A binder for this site on YALI0D02453p, a protein from Yarrowia lipolytica, faces a mixed chemical problem. Strands present backbone groups beside lysine and tyrosine side chains, while the surrounding loops mix nonpolar patches with charges of both signs. Every polar group that gives up water on binding needs a new partner. The binder here is a nanobody, numbered sequentially along its chain rather than by an antibody scheme. All structures and effects on binding are computed predictions, not measurements.

Target sequence: MGMIYIKQAQQEHTSTSQLPLIAGNNSYLGDLLNSDAPPDKQLSAGFFRQLKGEPLKYKYDYDEMKICVEGGMRVSDGTQTVDAKPGDIFYFHDGDEITFDTDDYALNFFVGLRPKGQV

Starting nanobody: QVQLVESGGGLVQAGGTLKLSCAASGSIYRILSMAWYRQAPGKQRELVASINSYDIIVYADSVKGRFTISKDNAENTLYLRMNSLKPEDTAVYYCKAKVDLGYLLESYWGQGTQVTVSS

Modelled complex:
């Protein structure tokens, strides 16, 4: 068992034809890598593409970290709202209710502590 | 506003078969994923099997080859066929669903159904 390397993942695995639609007509998210751990200790990583449209409201029941890698995303936890730019990192806790919105589009890489495919 | 109701639990001898069902009802726009978890006395709740709307299926190693998860999208119902049951499968089995309410993506849990496997 060794390192898994995915060359050019941001460029090659993040189109709307590759990522599952999870909400509305504008929120796309799919796993790219999942750890070999038991499902209750599994890391699930991939990309989240948000297009202009209805905001995505999502209530977490797991922990997840996310980095914005393209575009810009407005993110609110109900007490603060930030305009994320590429390079900005988030930590979302189990129980957080988050609103994701954008004026154009955003692409994010995430790692969540959840079973594969359980978005 | 969403309810998950498990059924099909009971007492069975080792080597036996049970089929669990979980019916989802309420104000549901769509179901993104469903899963079976179990909790034995004194243990943490653990994932048994999950299936999402793209038919990605995950099983815990301890049940692979013995249990089969399936769903009926028309009835919003999740199933777990449990073959070759062992005493260590004894637990309360819970249904979980990640649901798109139209305005929020949120998880729901059922109340659980007891499975007891006697030697």
């Amino acid at each position: 068992m060794g390192m898994i390397y995915i060359k050019q993942a941001q460029q090659e695995h993040t189109s709307t034809s590759q990522l599952p639609l999870i909400a509305g007509n504008n929120s796309y998210l799919g796993d790219l890598l999942n750890s070999d751990a038991p499902p209750d200790k599994q890391l699930s990583a991939g990309f989240f593409r948000q297009l202009k449209g209805e905001p995505l409201k999502y209530k977490y029941d797991y922990d997840e970290m996310k980095i914005c890698v393209e575009g810009g995303m407005r993110v609110s936890d109900g007490t603060q709202t930030v305009d994320a730019k590429p390079g900005d990192i988030f930590y979302f806790h189990d129980g957080d209710e988050i609103t994701f919105d954008t004026d154009d589009y955003a692409l994010n890489f995430f790692v969540g502590l959840r079973p594969k495919g359980q978005v | 506003q969403v309810q998950l109701v498990e059924s099909g639990g009971g007492l069975v001898q080792a080597g036996g078969t049970l089929k669990l069902s979980c019916a989802a009802s309420g104000s549901i726009y769509r179901i993104l994923s469903m899963a079976w978890y179990r909790q034995a006395p004194g243990k943490q709740r653990e994932l048994v099997a999950s299936i999402n709307s793209y038919d990605i299926i995950v099983y815990a190693d301890s049940v692979k080859g013995r249990f089969t998860i399936s769903k009926d999208n028309a009835e919003n119902t999740l199933y777990l066929r449990m073959n070759s049951l062992k005493p260590e499968d004894t637990a309360v089995y819970y249904c979980k669903a990640k649901v798109d309410l139209g305005y929020l993506l949120e998880s729901y849990w059922g109340q659980g159904t007891q499975v007891t496997v006697s030697s």

The first variant has glutamine in place of Tyr54 in CDR2 and phenylalanine in place of Leu105 in CDR3, leaving a predicted weaker binder. Leu105 rests against target Ile22, Ala23, Leu56 and Tyr58, and its backbone hydrogen-bonds to target Lys57 and Lys59. Phenylalanine keeps all of this except Ile22. Glutamine still touches target Pro20 but loses tyrosine's hydrogen bond to the target's Leu21 backbone. Either loss could matter, and the starting design remains the current lead.

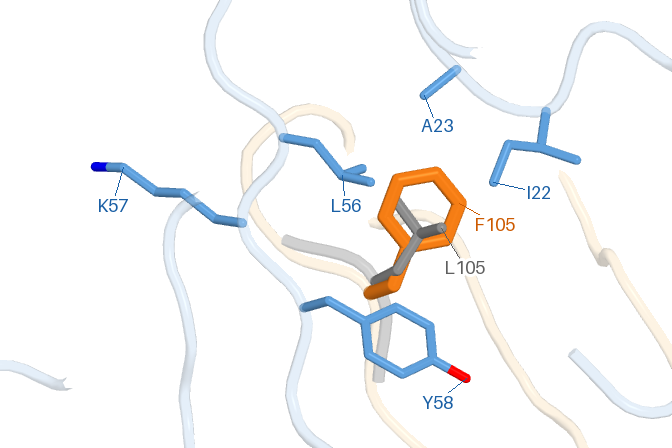
Phenylalanine in place of Leu105 near target Ile22, Leu56 and Tyr58, with the old side chain gray, the new one orange and target residues blue. In every panel, a dashed line is a polar contact in that particular model; the text counts only contacts that most of the models share.

With isoleucine in place of Tyr103 and lysine in place of Leu105, both in CDR3, predicted binding appears greatly diminished. No reliable complex emerges. Tyr103 only grazes target Lys57, so the likelier problem is putting a charge into leucine's nonpolar surroundings.

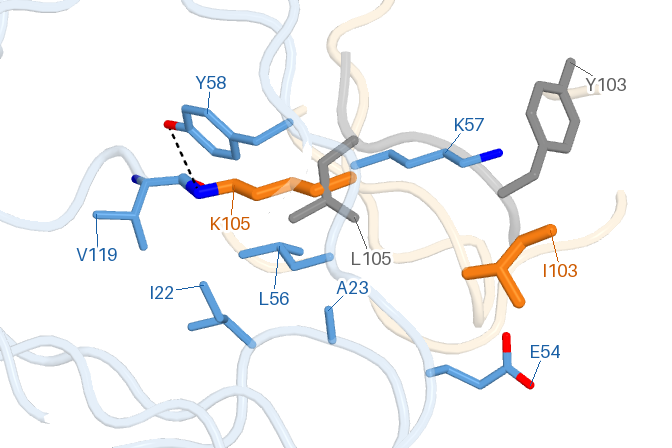
Lysine in place of Leu105 and isoleucine in place of Tyr103, near target Leu56, Lys57 and Tyr58.

Asparagine in place of Tyr54 and glycine in place of Leu105 sharply weaken predicted binding, leaving the placement uncertain. Glycine has no side chain to lay against target Tyr58 and may loosen the paired backbone, while asparagine offers target Pro20 little nonpolar surface.

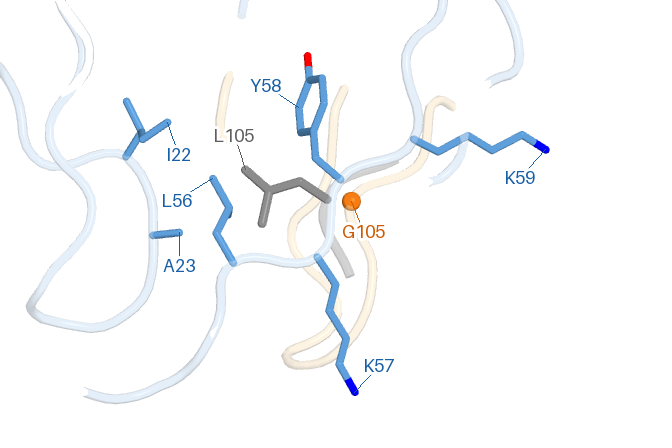
Glycine in place of Leu105, near target Leu56, Lys57, Tyr58 and Lys59.

Next come isoleucine in place of Leu105 and proline in place of Ser107, also in CDR3: predicted binding improves, and this variant becomes the current lead. Isoleucine keeps the backbone bonds but packs only against target Tyr58. Proline trades serine's hydrogen bond to target Asp61 for packing, and binder Glu106 loses its salt bridge to target Lys59. These contacts do not explain a gain. Isoleucine favors extended backbones and proline restricts motion, so the pair may hold CDR3 in a shape suited to the target strand.

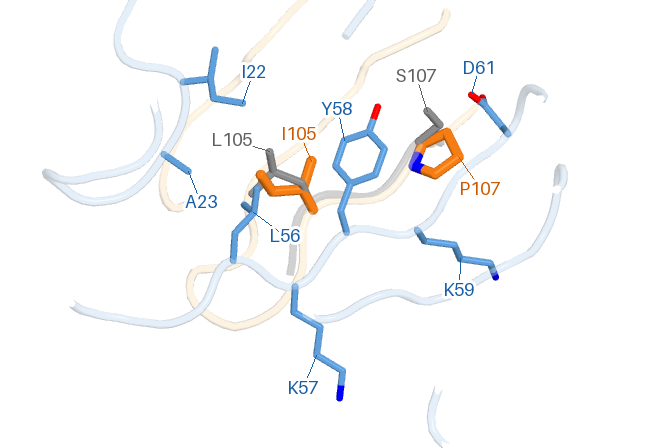
Isoleucine in place of Leu105 and proline in place of Ser107, near target Tyr58, Lys59 and Asp61.

Arginine in place of Ser50 in CDR2, with glutamine in place of Ile105, leaves a far weaker binder by prediction, with no dependable pose. Arginine may crowd target Gln118, where the small serine fits, and glutamine brings a polar amide to the nonpolar contact with target Tyr58.

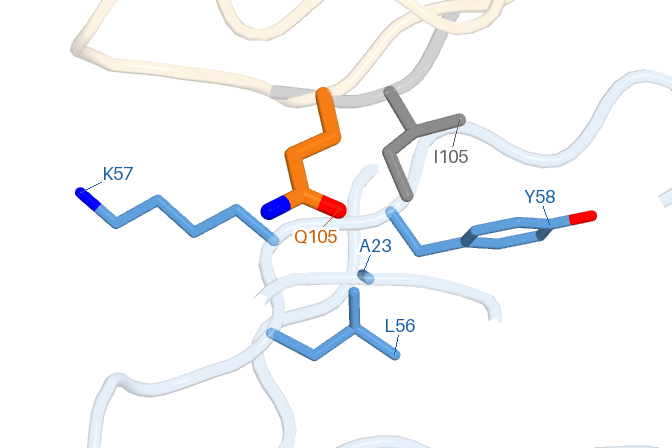
Glutamine in place of Ile105, near target Leu56, Lys57 and Tyr58.

In the presence of lysine in place of Ser33 in CDR1 and asparagine in place of Asp100 in CDR3, modelled binding appears much reduced. The complex cannot be placed with confidence. Ser33 merely brushes target Gly117, Gln118 and Val119, and Asp100 brushes target Ala23. A light contact need not mean spare room, and lysine may be too long here, though the lost negative charge could also contribute.

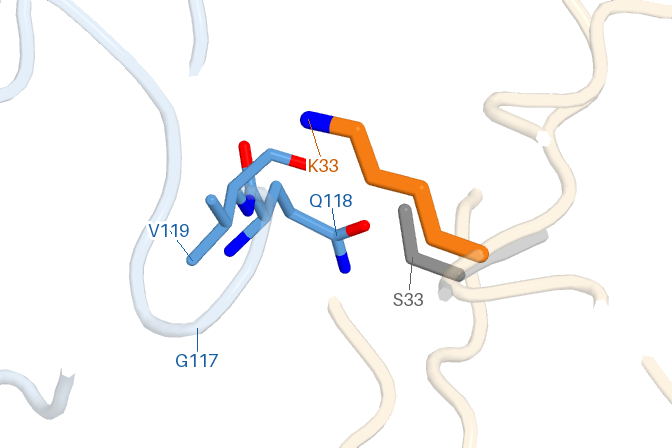
Lysine in place of Ser33, near target Gly117, Gln118 and Val119.

Valine in place of Tyr54 and aspartate in place of Ile105 severely weaken predicted binding, again without a trustworthy pose. Aspartate is costly to strip of water and probably a poor match for target Tyr58, while valine may fall short of target Pro20.

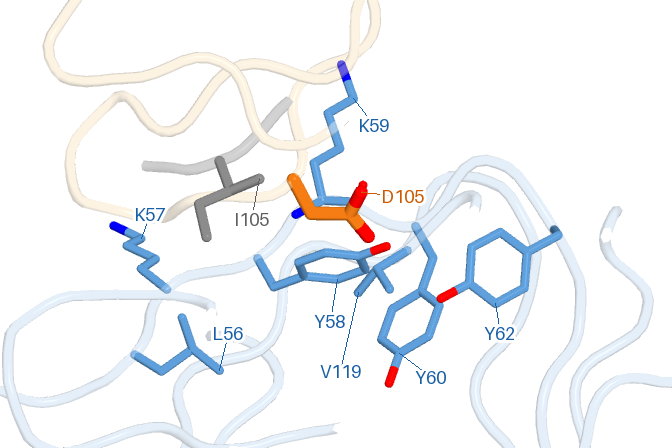
Aspartate in place of Ile105, laid onto the earlier design's pose near target Leu56, Lys57, Tyr58 and Lys59.

With leucine in place of Arg30 in CDR1 and methionine in place of Tyr54, predicted binding deteriorates versus the current lead. Arginine lightly touches target Leu21, Ile22 and Ala23, and tyrosine lies against target Pro20. Neither replacement holds a steady contact, suggesting that hydrophobicity alone is not enough to grip this loop.

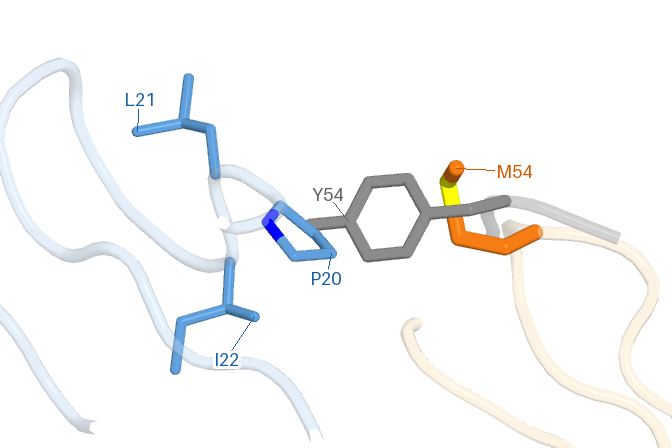
Methionine in place of Tyr54, near target Pro20, Leu21 and Ile22.

Leucine in place of Ile105 and glycine in place of Pro107 leave a much weaker predicted binder. Leucine regains target Leu56, and binder Glu106 recovers its salt bridge. However, glycine hardly reaches target Asp61, binder Ile56 leaves target Lys116, and binder Lys98 loses a hydrogen bond to the target's Val119 backbone. Since leucine is tolerated in the starting design, glycine's flexibility is the likelier cause.

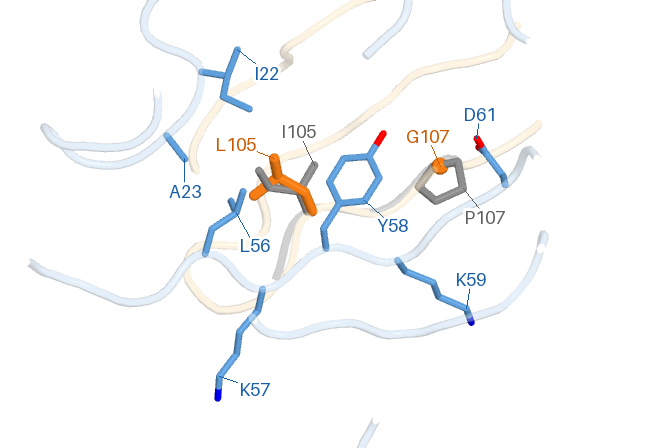
Leucine in place of Ile105 and glycine in place of Pro107, near target Leu56, Tyr58 and Asp61.

With lysine in place of Tyr29 in CDR1 and aspartate in place of Tyr103, predicted binding appears enhanced, and this variant becomes the current lead. Tyr29 has no steady contact, whereas lysine just reaches target Glu54. Aspartate grazes target Lys57 as tyrosine does, and binder Pro107 gains packing against target Lys59. Neither new residue forms a salt bridge, but each lies near an opposite charge, so longer-range attraction is plausible. Their separate contributions are unknown.

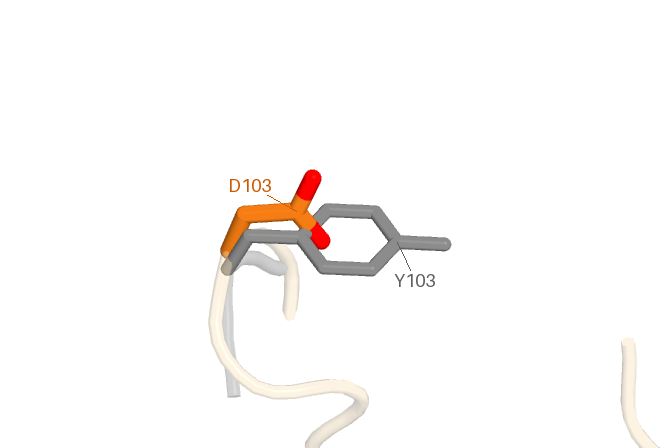
Aspartate in place of Tyr103, with no target residue close enough to be drawn.

Asparagine in place of Val58 in CDR2 and arginine in place of Lys98 in CDR3 leave predicted binding about as it is, so the lead stays. Lys98 forms a salt bridge with target Asp61 and hydrogen bonds to target Tyr58 and the Val119 backbone. Arginine keeps the first two and reaches the target's Lys59 backbone. Asparagine gives up valine's packing on target Pro39 and Lys116. Both mutations may be mild, or their effects may cancel.

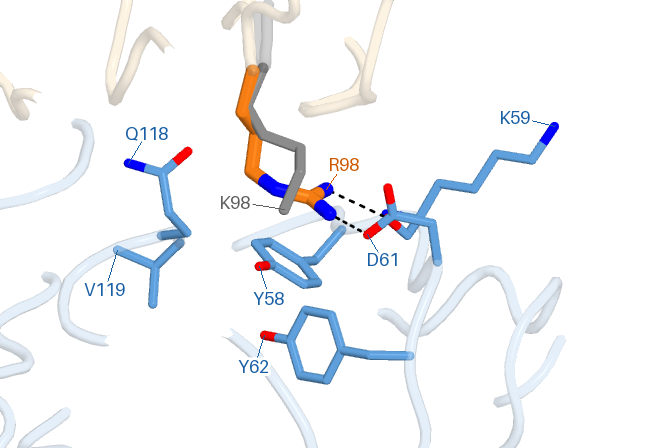
Arginine in place of Lys98, near target Tyr58, Lys59, Asp61 and Val119.

Then come leucine in place of Lys98 and asparagine in place of Pro107: predicted binding falls steeply. Leucine retains only packing on target Val119, its side chain being unable to hydrogen-bond. Asparagine leaves target Lys59 and Asp61 for the Val119 backbone. The whole binder shifts, pulling its framework Leu47 off target Pro39 and Pro115 and breaking the bond from its Asn52 to target Gly117.

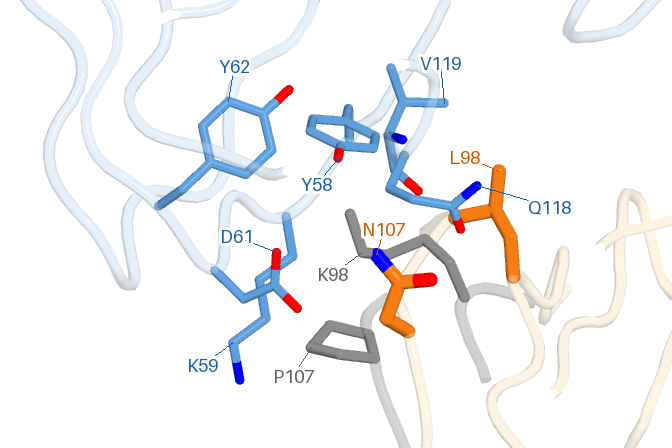
Leucine in place of Lys98 and asparagine in place of Pro107, near target Lys59, Asp61 and Val119.

Tyrosine in place of both Arg30 and Lys98 leaves a binder predicted to be about equally good, and the lead is unchanged. In the lead, Arg30 hydrogen-bonds to the target's Ile22 backbone and packs on target Ala23; tyrosine only skims Ile22. Binder Tyr98 loses the salt bridge but packs against target Tyr58, Asp61 and Val119 and hydrogen-bonds to Asp61 and the nearby backbone. Reach and hydrogen bonding may therefore matter more here than charge.

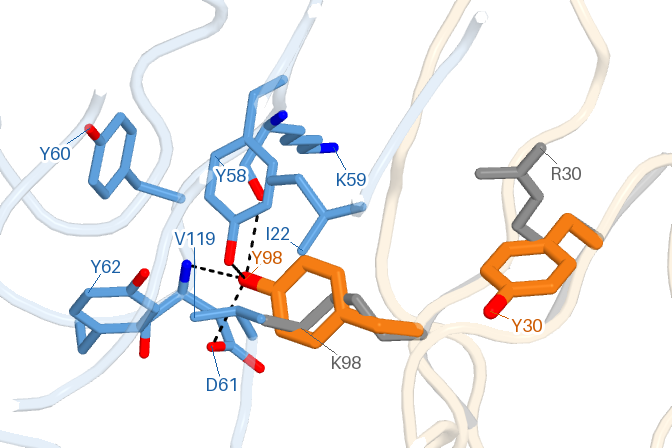
Tyrosine in place of Lys98 and of Arg30, near target Ile22, Tyr58, Asp61 and Val119.

With leucine in place of Lys98 and tyrosine in place of Pro107, modelled binding appears drastically diminished, and no credible pose results. Leucine again offers target Asp61 no polar partner, while tyrosine replaces proline's restraint with bulk. Both Leu98 variants also remove the proline, so the two effects cannot be separated.

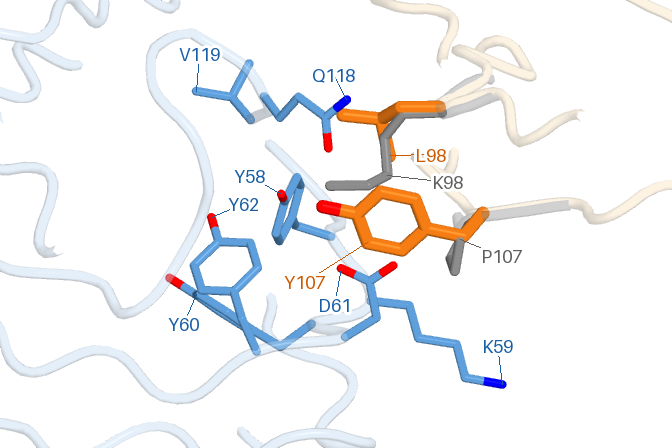
Tyrosine in place of Pro107 and leucine in place of Lys98, laid onto the earlier design's pose near target Lys59, Asp61 and Val119.

Methionine in place of Leu104 and phenylalanine in place of Glu106, both in CDR3, weaken predicted binding. Methionine keeps leucine's contact with target Lys57 but loses target Tyr58. Phenylalanine packs on target Lys59 as glutamate does, without the complementary charge. Added packing by binder Leu32 and Ile105 apparently does not compensate.

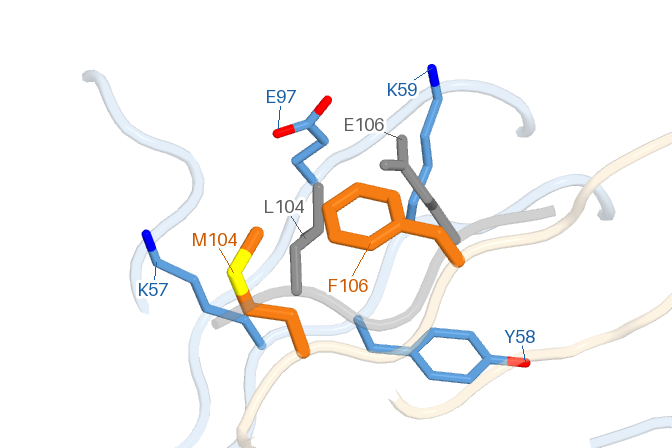
Methionine in place of Leu104 and phenylalanine in place of Glu106, near target Lys57, Tyr58 and Lys59.

With lysine in place of Asn52 in CDR2 and arginine in place of Lys96 in CDR3, predicted binding deteriorates badly. Arginine preserves the salt bridge to target Asp61 and adds a hydrogen bond to target Gln118. Lysine, though, replaces asparagine's hydrogen bond to the target's Gly117 backbone with simple packing. Binder Ile56 and Lys98 also lose contacts with the target's tail, suggesting that the larger side chains disturb its fit.

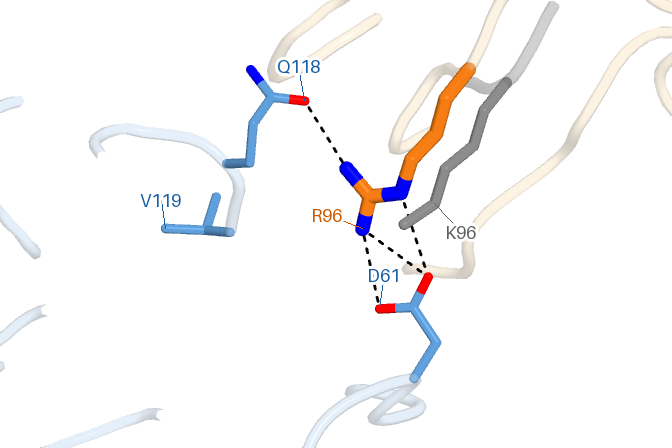
Arginine in place of Lys96, near target Asp61, Gln118 and Val119.

The best design carries Lys29, Asp103, Ile105 and Pro107. It is predicted to bind far better than the start, with a confidently modelled interface.

Final nanobody: QVQLVESGGGLVQAGGTLKLSCAASGSIKRILSMAWYRQAPGKQRELVASINSYDIIVYADSVKGRFTISKDNAENTLYLRMNSLKPEDTAVYYCKAKVDLGDLIEPYWGQGTQVTVSS

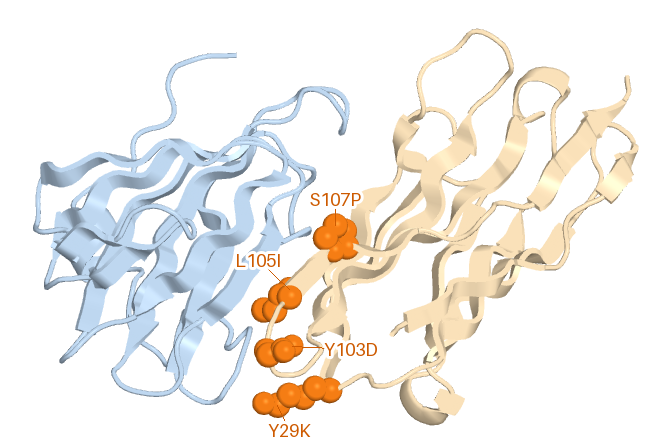
The final complex, with the target pale blue, the binder pale orange and side chains that differ from the start as orange spheres.

For this target, the predictions favor a CDR3 that pairs its backbone with target Lys57 and Lys59. Binder position 105 suits isoleucine or leucine against target Tyr58, ideally isoleucine together with Pro107, and flanked by Leu104 and Glu106. Target Asp61 is served by binder Lys96 and a long, hydrogen-bonding residue at 98, whether lysine, arginine or tyrosine. At the edges, the favored binder residues are Lys29 and Asp103 near opposite charges, Tyr54 on target Pro20, Leu47 on target Pro39 and Pro115, and compact Ser33, Ser50 and Asn52 beside the target's tail. Because the mutations come in pairs, the cautions are inferences: avoid polar or charged residues at 105, glycine at 105 or 107, leucine at 98 combined with loss of Pro107, and long cationic side chains at 33, 50 or 52.